# Fitting a helical minibinder to a TetR/AcrR family regulator

How do you cover a greasy patch without offending the charges around it? This site on a TetR/AcrR family transcriptional regulator from Pseudomonadota mixes leucine and tryptophan with acidic, basic and neutral polar side chains. Burying hydrocarbon generally pays, but a polar group stripped of water needs a new partner.

Target sequence: MSSMPERPATSSVTRLSRPARQAQTREALLATARRLFIENGYGGTSIRDIAEQAGYSQGAFYSNFDSKEALLLELLRGHMQAEAEQLAVLVAPAQRSLEAILDDLQAWAGTLDSDVNWSMLSVELQLNAQRCETFAAAYRAIWQQHAQTLAQLIGQMFAQRGMRPPVANEAIASALMALVHGLALQRAATGTAATGQMVVIFLRGLLALAENSTT

Starting binder, 63 residues: MSRIEELLEEFKSEKSSPESKKELLELLKQYSIKEQIEIVKKFAEENGIEDADTFVYDVLHMI

In silico complex, binder last:
Amino acid sequence: MSSMPERPATSSVTRLSRPARQAQTREALLATARRLFIENGYGGTSIRDIAEQAGYSQGAFYSNFDSKEALLLELLRGHMQAEAEQLAVLVAPAQRSLEAILDDLQAWAGTLDSDVNWSMLSVELQLNAQRCETFAAAYRAIWQQHAQTLAQLIGQMFAQRGMRPPVANEAIASALMALVHGLALQRAATGTAATGQMVVIFLRGLLALAENSTT
Amino acid sequence: MSRIEELLEEFKSEKSSPESKKELLELLKQYSIKEQIEIVKKFAEENGIEDADTFVYDVLHMI
């Protein structure tokens, strides 16, 4: 075995396929952009800044994203998808008691009170949707998909308990999204931290109004 | 040092790769949300992180 040439530690990186190298570049650009948007704001971050700080050219940026707006939409989609996955794990096991689920929901939603930057980026996303039609269509599709995913989780939670909520699951999902978003905007102005408590109070109110499906 | 603690140390040092962040979240998913918060917050307090609540948020939301 002494005849095998020794390979430098970085040779494994150069063995990636072209699709794998582009995926690595794309992920680095997303991570860098997320950090810069948090540090400097969306408007304070240029494509040049993202590319250079990720270690790539502006040409490499445009090979992966049509625009800064397209990159931002990918960050939003990923953020919402990750949150939906966390919530699915939390509510999916049928053997969990309702009180255990509500305790975990309160704890999870409470962590949102430590968001110092996504709430403000959300405002920039919404303002850009008002000013750019192509962005607005894509933004709306992402929001609609997230609301549908949350509505399915809400439906599972009520159905597993033999209950039917007083309004459609889609309306509950939209109301919770609005509540969390509104609380985040108020927190940015006032410092009030109550997201976990308010989410659970809202859900307990819905449960108190819900009908037993097996009377 | 547990694997979760190694990955949290990488996260604290801003040296986490996308792969190590994914591994951290997969390992944490084996615990309830309350337990995940306790694990991460205990790490933050033991390692002198000034704002433990923000660190918990950043870990759980992959910031």

All structures and effects on binding here were computed, not measured. Each mutant was made from the best design so far, the incumbent, and compared with it. Mutated positions always belong to the binder.

In the starting model, binder helix 3 laid I33, K34 and I37 against a target patch that included L90, D103, D104, A107 and W108. Binder helix 4 added Y57, L60 and H61, reaching target Q86, T111 and the loop at D115.

## The approach to helix 3

The first mutant, K to T at position 29 with S to I at position 32, was a predicted loss. Binder K29 had made no steady contact, and S32 had only grazed target D104. Afterward the binder sat differently, with both new residues against target L185 and I32 also against target V123 and Q126. The added hydrophobic surface may have favored this other pose, but the new contacts did not make a better design.

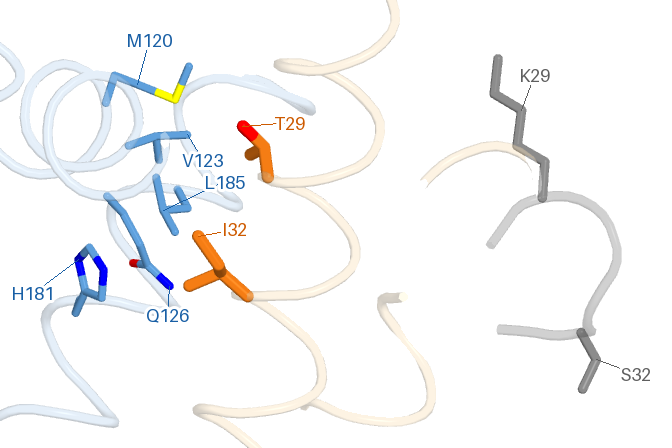
S to I at position 32 and K to T at position 29 near target V123, Q126 and L185, with the old binder laid onto the new pose (old side chains gray, new ones orange, target residues blue). The close-ups each come from a single predicted structure, whose polar contacts are dashed; the text counts only contacts that most of the models share.

## The contact face of helices 3 and 4

Changing Y to W at position 57 and L to F at position 60 was expected to hurt badly. Binder Y57 had rested on target T111, L112, S114 and D115, while L60 made a backbone hydrogen bond to target Q86. The mutant could not be placed with confidence. Crowding by the larger rings was a possible cause, though neither could be blamed alone.

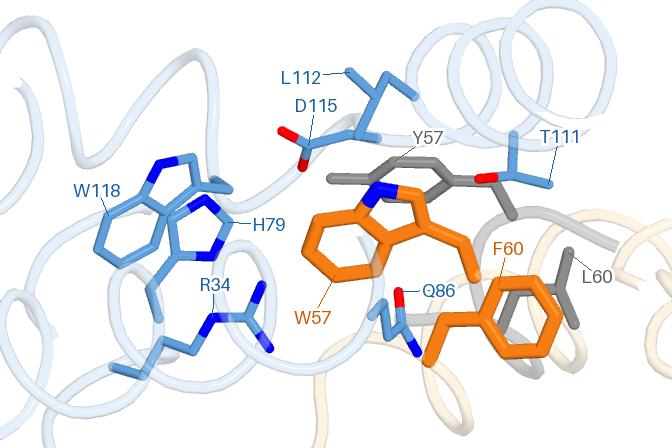
Y to W at position 57 and L to F at position 60, with target Q86, T111, L112 and D115.

A predicted loss followed K to N at position 34 with Y to S at position 57. Binder K34 had packed against target D103 and made a backbone hydrogen bond to D104, whereas N34 had only a hydrogen bond to D104. Binder S57 still touched target S114 and hydrogen-bonded to the backbone of T111 and D115, but no longer reached L112. The new polar contacts apparently did not repay the lost packing.

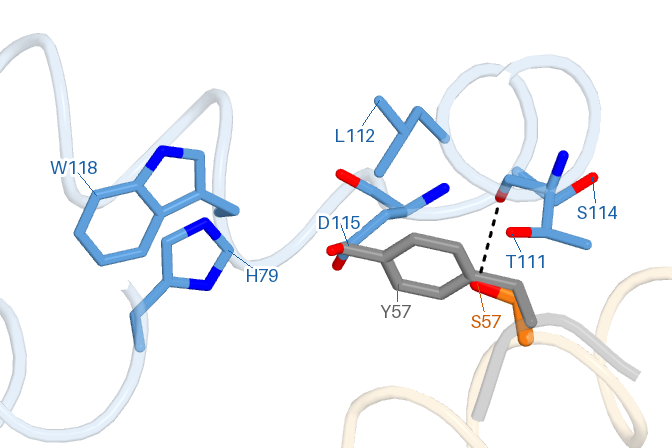
Y to S at position 57, with target T111, L112, S114 and D115.

I to Q at position 33 with L to Q at position 60 gave a large predicted loss. Binder I33 had nestled among target L90, D104, A107 and W108, and no reliable pose remained. An amide would be costly to bury in that mostly nonpolar patch, although the glutamine at position 60 may have contributed.

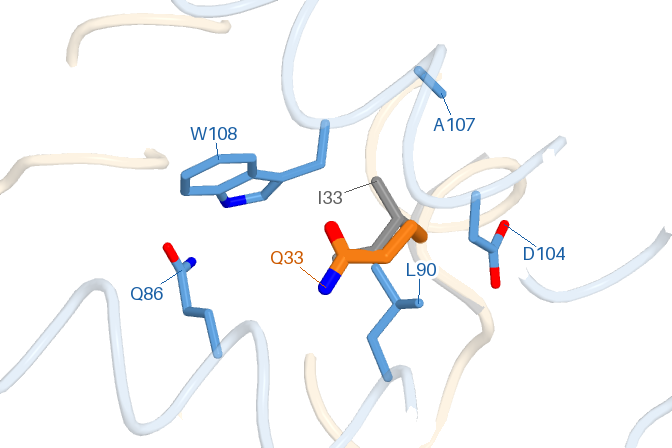
I to Q at position 33, laid onto the earlier design's pose, with target L90, D104, A107 and W108.

The predicted loss was also large for I to L at position 37 with L to R at position 60. Binder I37 had covered target A107 and T111, and L60 had adjoined target Q86, but the mutant's placement was uncertain. The long, charged arginine was the more drastic chemical change and so a reasonable suspect.

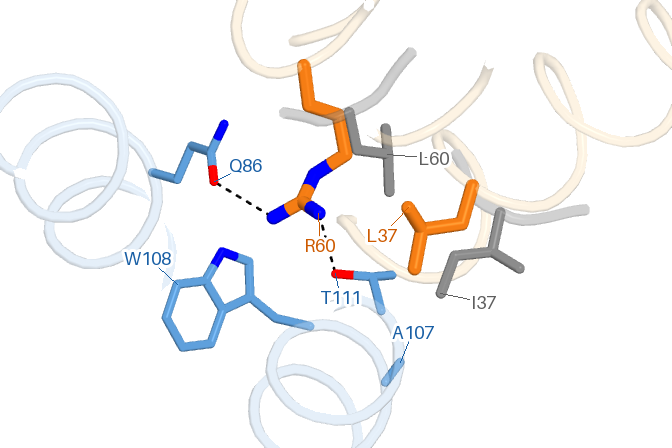
L to R at position 60 and I to L at position 37, with target Q86, A107, W108 and T111.

Pairing S to D at position 32 with L to Y at position 60 was expected to hurt severely. No trustworthy complex emerged. Judging from the old pose, the aspartate could have repelled target D104, and the tyrosine may have been too bulky beside target Q86.

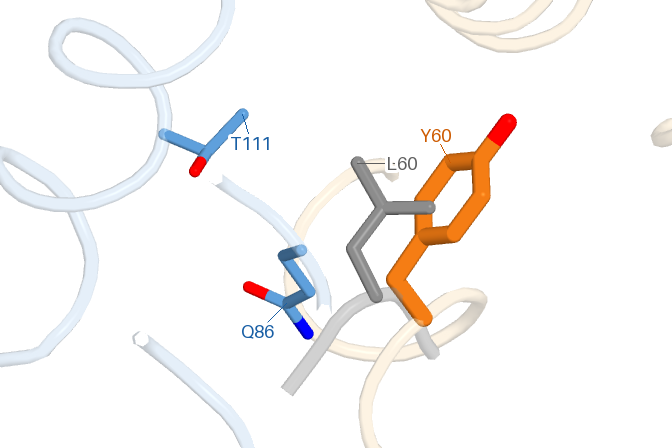
L to Y at position 60, with target Q86 and T111.

L to V at position 60 with I to V at position 63 brought a predicted gain, and this mutant became the incumbent. Binder V60 kept the backbone hydrogen bond to target Q86. Where I63 had only brushed target I38 and W118, V63 packed against target R34, though binder K34 lost its backbone hydrogen bond to target D104. The shorter side chains may have let this end of the binder settle more comfortably, but their contributions could not be separated.

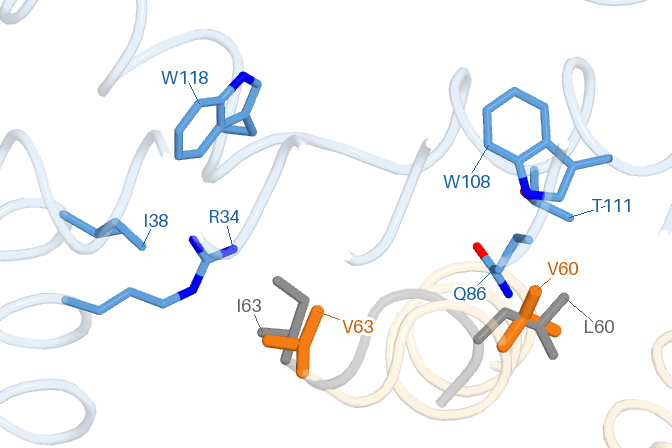
L to V at position 60 and I to V at position 63, with target R34, I38, Q86 and W118.

A large predicted loss came with S to K at position 16 and H to R at position 61. Binder S16 had had no lasting contact, whereas H61 had lain against target W108 and hydrogen-bonded to Q86 and T111. The mutant had no dependable pose. Arginine may have been a poor substitute for a compact ring that both packed and made hydrogen bonds.

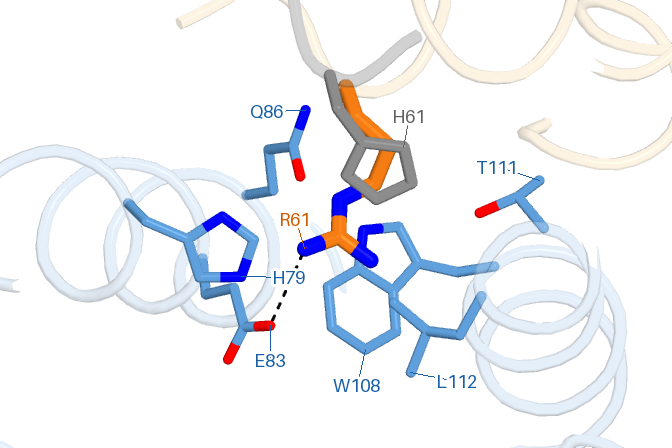
H to R at position 61, with target Q86, W108 and T111.

## The rim and the patch around target W108

The combination of E to A at position 38 and T to V at position 54 was expected to help, and both mutations were carried forward. Position 38 had no steady target contact before or after, and position 54 merely skimmed target S114 in both models. The contacts did not explain the gain.

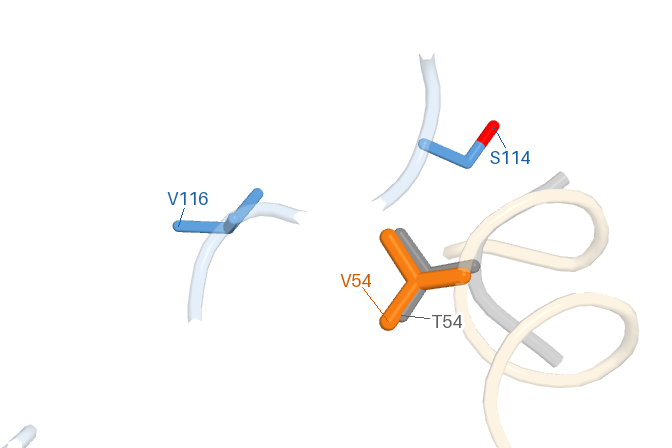
T to V at position 54, with target S114 and V116.

Reverting V to L at position 60 while changing H to R at position 61 produced a predicted loss. Binder R61 packed against target W108 and L112 and kept the hydrogen bond to T111, but both mutated positions lost their hydrogen bonds to target Q86. New packing of binder K29 on target V89, and of binder I33 on target A107, apparently did not offset a poorer fit along helix 4.

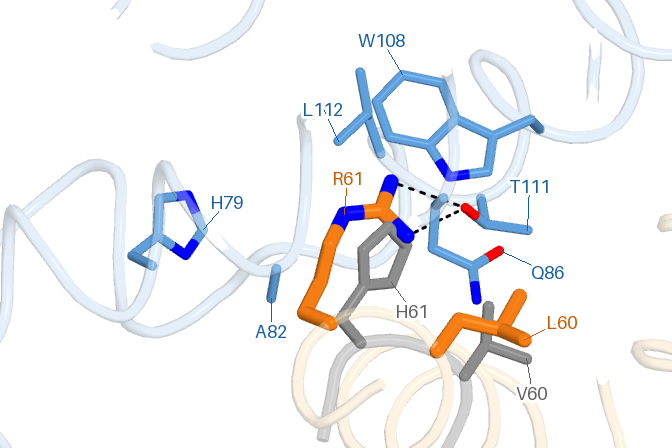
H to R at position 61 and V to L at position 60, with target Q86, W108, T111 and L112.

For I to L at position 33 with V to L at position 60, the predicted loss was large. Binder L33 traded target L90 for A107, while L60 kept the backbone hydrogen bond to target Q86. Binder K34 came off target A107, and binder K21 gained a salt bridge with target E27. Both mutations moved a branch point away from the backbone, so shape may have mattered, but these modest shifts hardly explained the size of the loss.

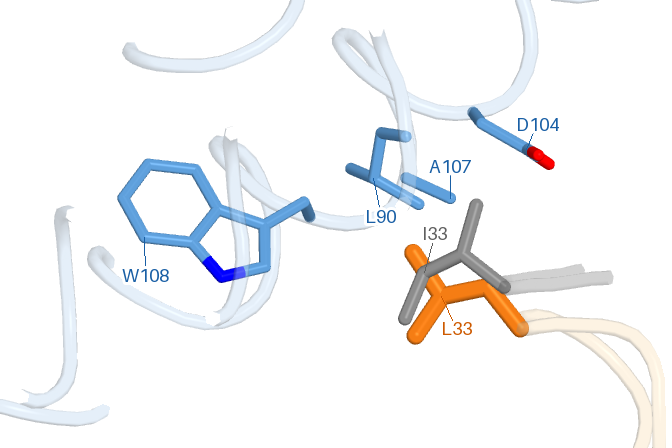
I to L at position 33, with target L90, D104, A107 and W108.

P to N at position 18 with V to N at position 56 was expected to hurt a great deal. Position 18 exchanged packing on target E27 for a hydrogen bond, and position 56 stayed in marginal contact with target T111. Binder Y57 gained packing on target T111, but binder K34 left target A107 and binder H61 lost its bond to target Q86. Giving up a rigid proline and a nonpolar valine may have loosened the binder's own structure.

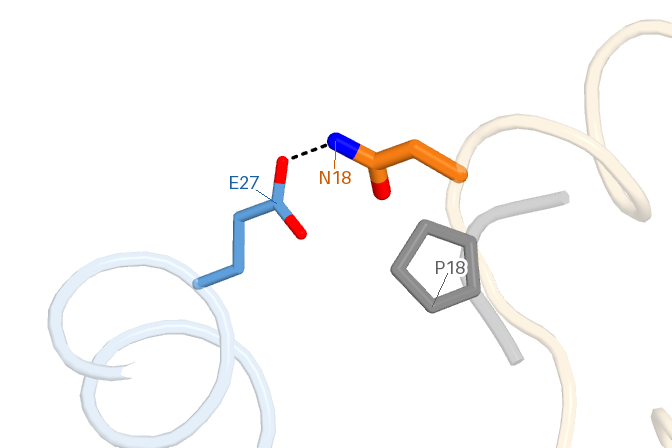
P to N at position 18, with target E27.

Two charge reversals, E to K at position 9 and K to E at position 34, led to a large predicted loss. Binder E9 had not engaged the target steadily, but in the incumbent K34 formed a salt bridge with target D103 and touched A107. The mutant found no convincing pose, plausibly because an acid now faced target D103 and D104.

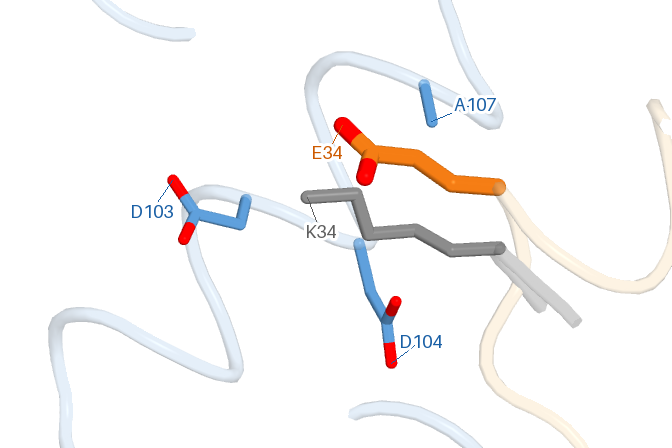
K to E at position 34, with target D103, D104 and A107.

Swapping I to W at position 33 and I to H at position 37 was expected to hurt greatly. Together the isoleucines had covered target L90, D104, A107, W108 and T111. With rings in their place the docking became uncertain, suggesting that this surface suited compact aliphatic groups better.

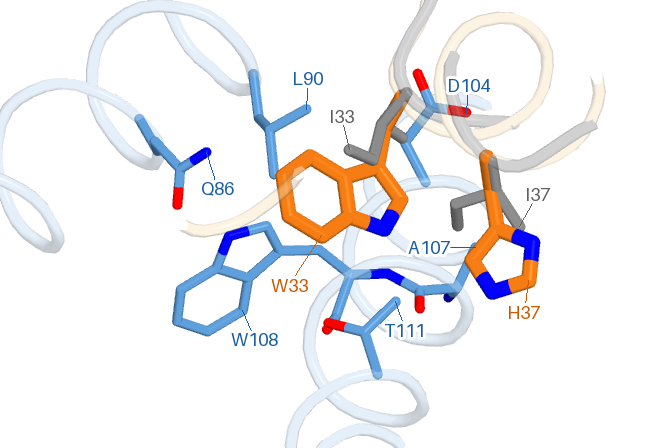
I to W at position 33 and I to H at position 37, laid onto the earlier design's pose, with target L90, A107, W108 and T111.

## The binder's framework and its contact helices

The mutant with L to K at position 25 and A to P at position 52 showed a predicted gain and took over as incumbent. Neither position held a steady target contact before or after. Elsewhere, binder H61 gained packing on target L112 while losing its hydrogen bond to Q86, and binder V63 settled against target G78. The effect was presumably indirect, perhaps a small adjustment of the helices. It also suggested that the lost hydrogen bond was dispensable.

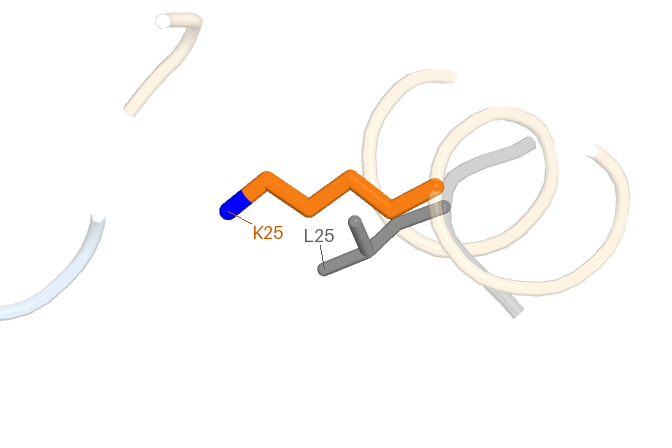
L to K at position 25, with no target residue near enough to be drawn.

Changing I to L at both positions 33 and 37 was expected to hurt. The leucines kept all the old partners, L33 added target A107, and binder H61 regained its hydrogen bond to target Q86. The contacts therefore offered no explanation, although isoleucine's shape may simply have fitted better.

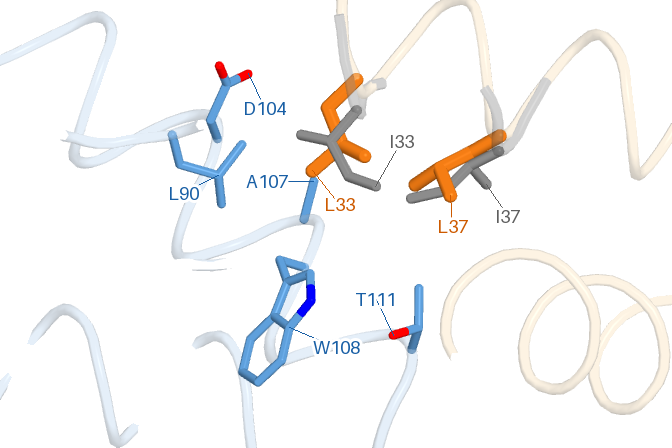
I to L at positions 33 and 37, with target L90, D104, A107, W108 and T111.

I to G at position 37 with V to T at position 63 came out as a predicted loss. Binder T63 still touched target G78, but G37 gave up target A107 and T111, and binder K34 lost both its salt bridge with target D103 and its contact with A107. In exchange, binder K21 paired with target E27, and binder I33 gained a backbone hydrogen bond to target D104 and packing on A107. The gap left by glycine, or its flexibility within a helix, was the likelier cause.

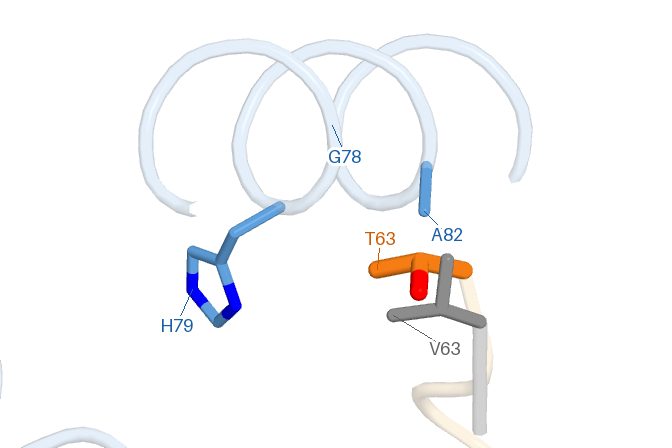
V to T at position 63, with target G78, H79 and A82.

With K to R at position 29 and Y to R at position 57, there was a large predicted loss. Binder R29 reached target V89. Binder R57 kept target S114 and D115, forming a salt bridge with the latter, but lost L112 and came close to the positive charge of target R34. Binder I33 gained target A107 as binder K34 lost it, and binder P18 left target E27. Repulsion and lost packing may have outweighed the new salt bridge.

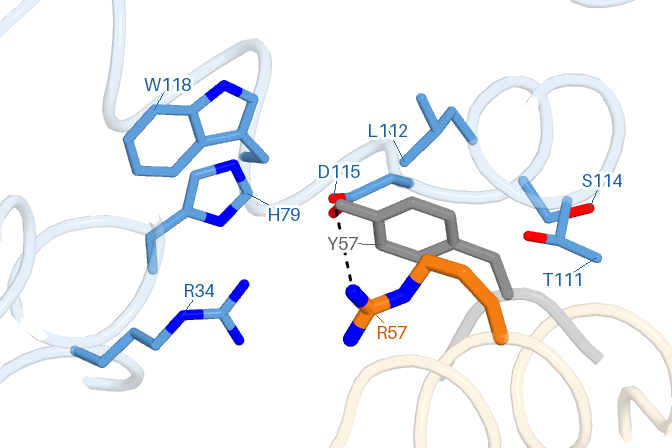
Y to R at position 57, with target R34, L112, S114 and D115.

## The interface as a whole

The best design overall was a large predicted gain over the start. It carried L to K at position 25, E to A at position 38, A to P at position 52, T to V at position 54, L to V at position 60 and I to V at position 63, and its interface was modelled with confidence.

Final sequence: MSRIEELLEEFKSEKSSPESKKELKELLKQYSIKEQIAIVKKFAEENGIEDPDVFVYDVVHMV

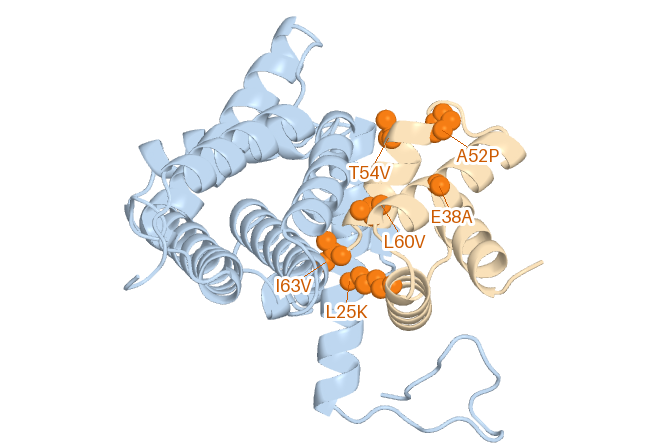
The whole final complex, with the target pale blue, the binder pale orange and the side chains that differ from the start as orange spheres.

On binder helix 3, the predictions favored isoleucine at position 33 against target L90, D104 and W108, isoleucine at 37 over target A107 and T111, and lysine at 34 to pair with target D103. On helix 4, they favored tyrosine at 57 across target L112, S114 and D115, and histidine at 61, packed against target W108 and L112 and hydrogen-bonded to T111.

Small nonpolar residues suited the edges, with binder V54 on target V116, V60 beside target Q86, V63 on target G78 and P18 on target E27. Binder E14 added a salt bridge with target R35. Positions outside the contact face also appeared to matter.

Because mutations came in pairs, each single-position preference remained an inference. With that caveat, the predictions argued against polar, aromatic or differently branched replacements for the two isoleucines, glycine at 37, an acid at 34, arginine at 57 or 61, and side chains larger than valine at 60.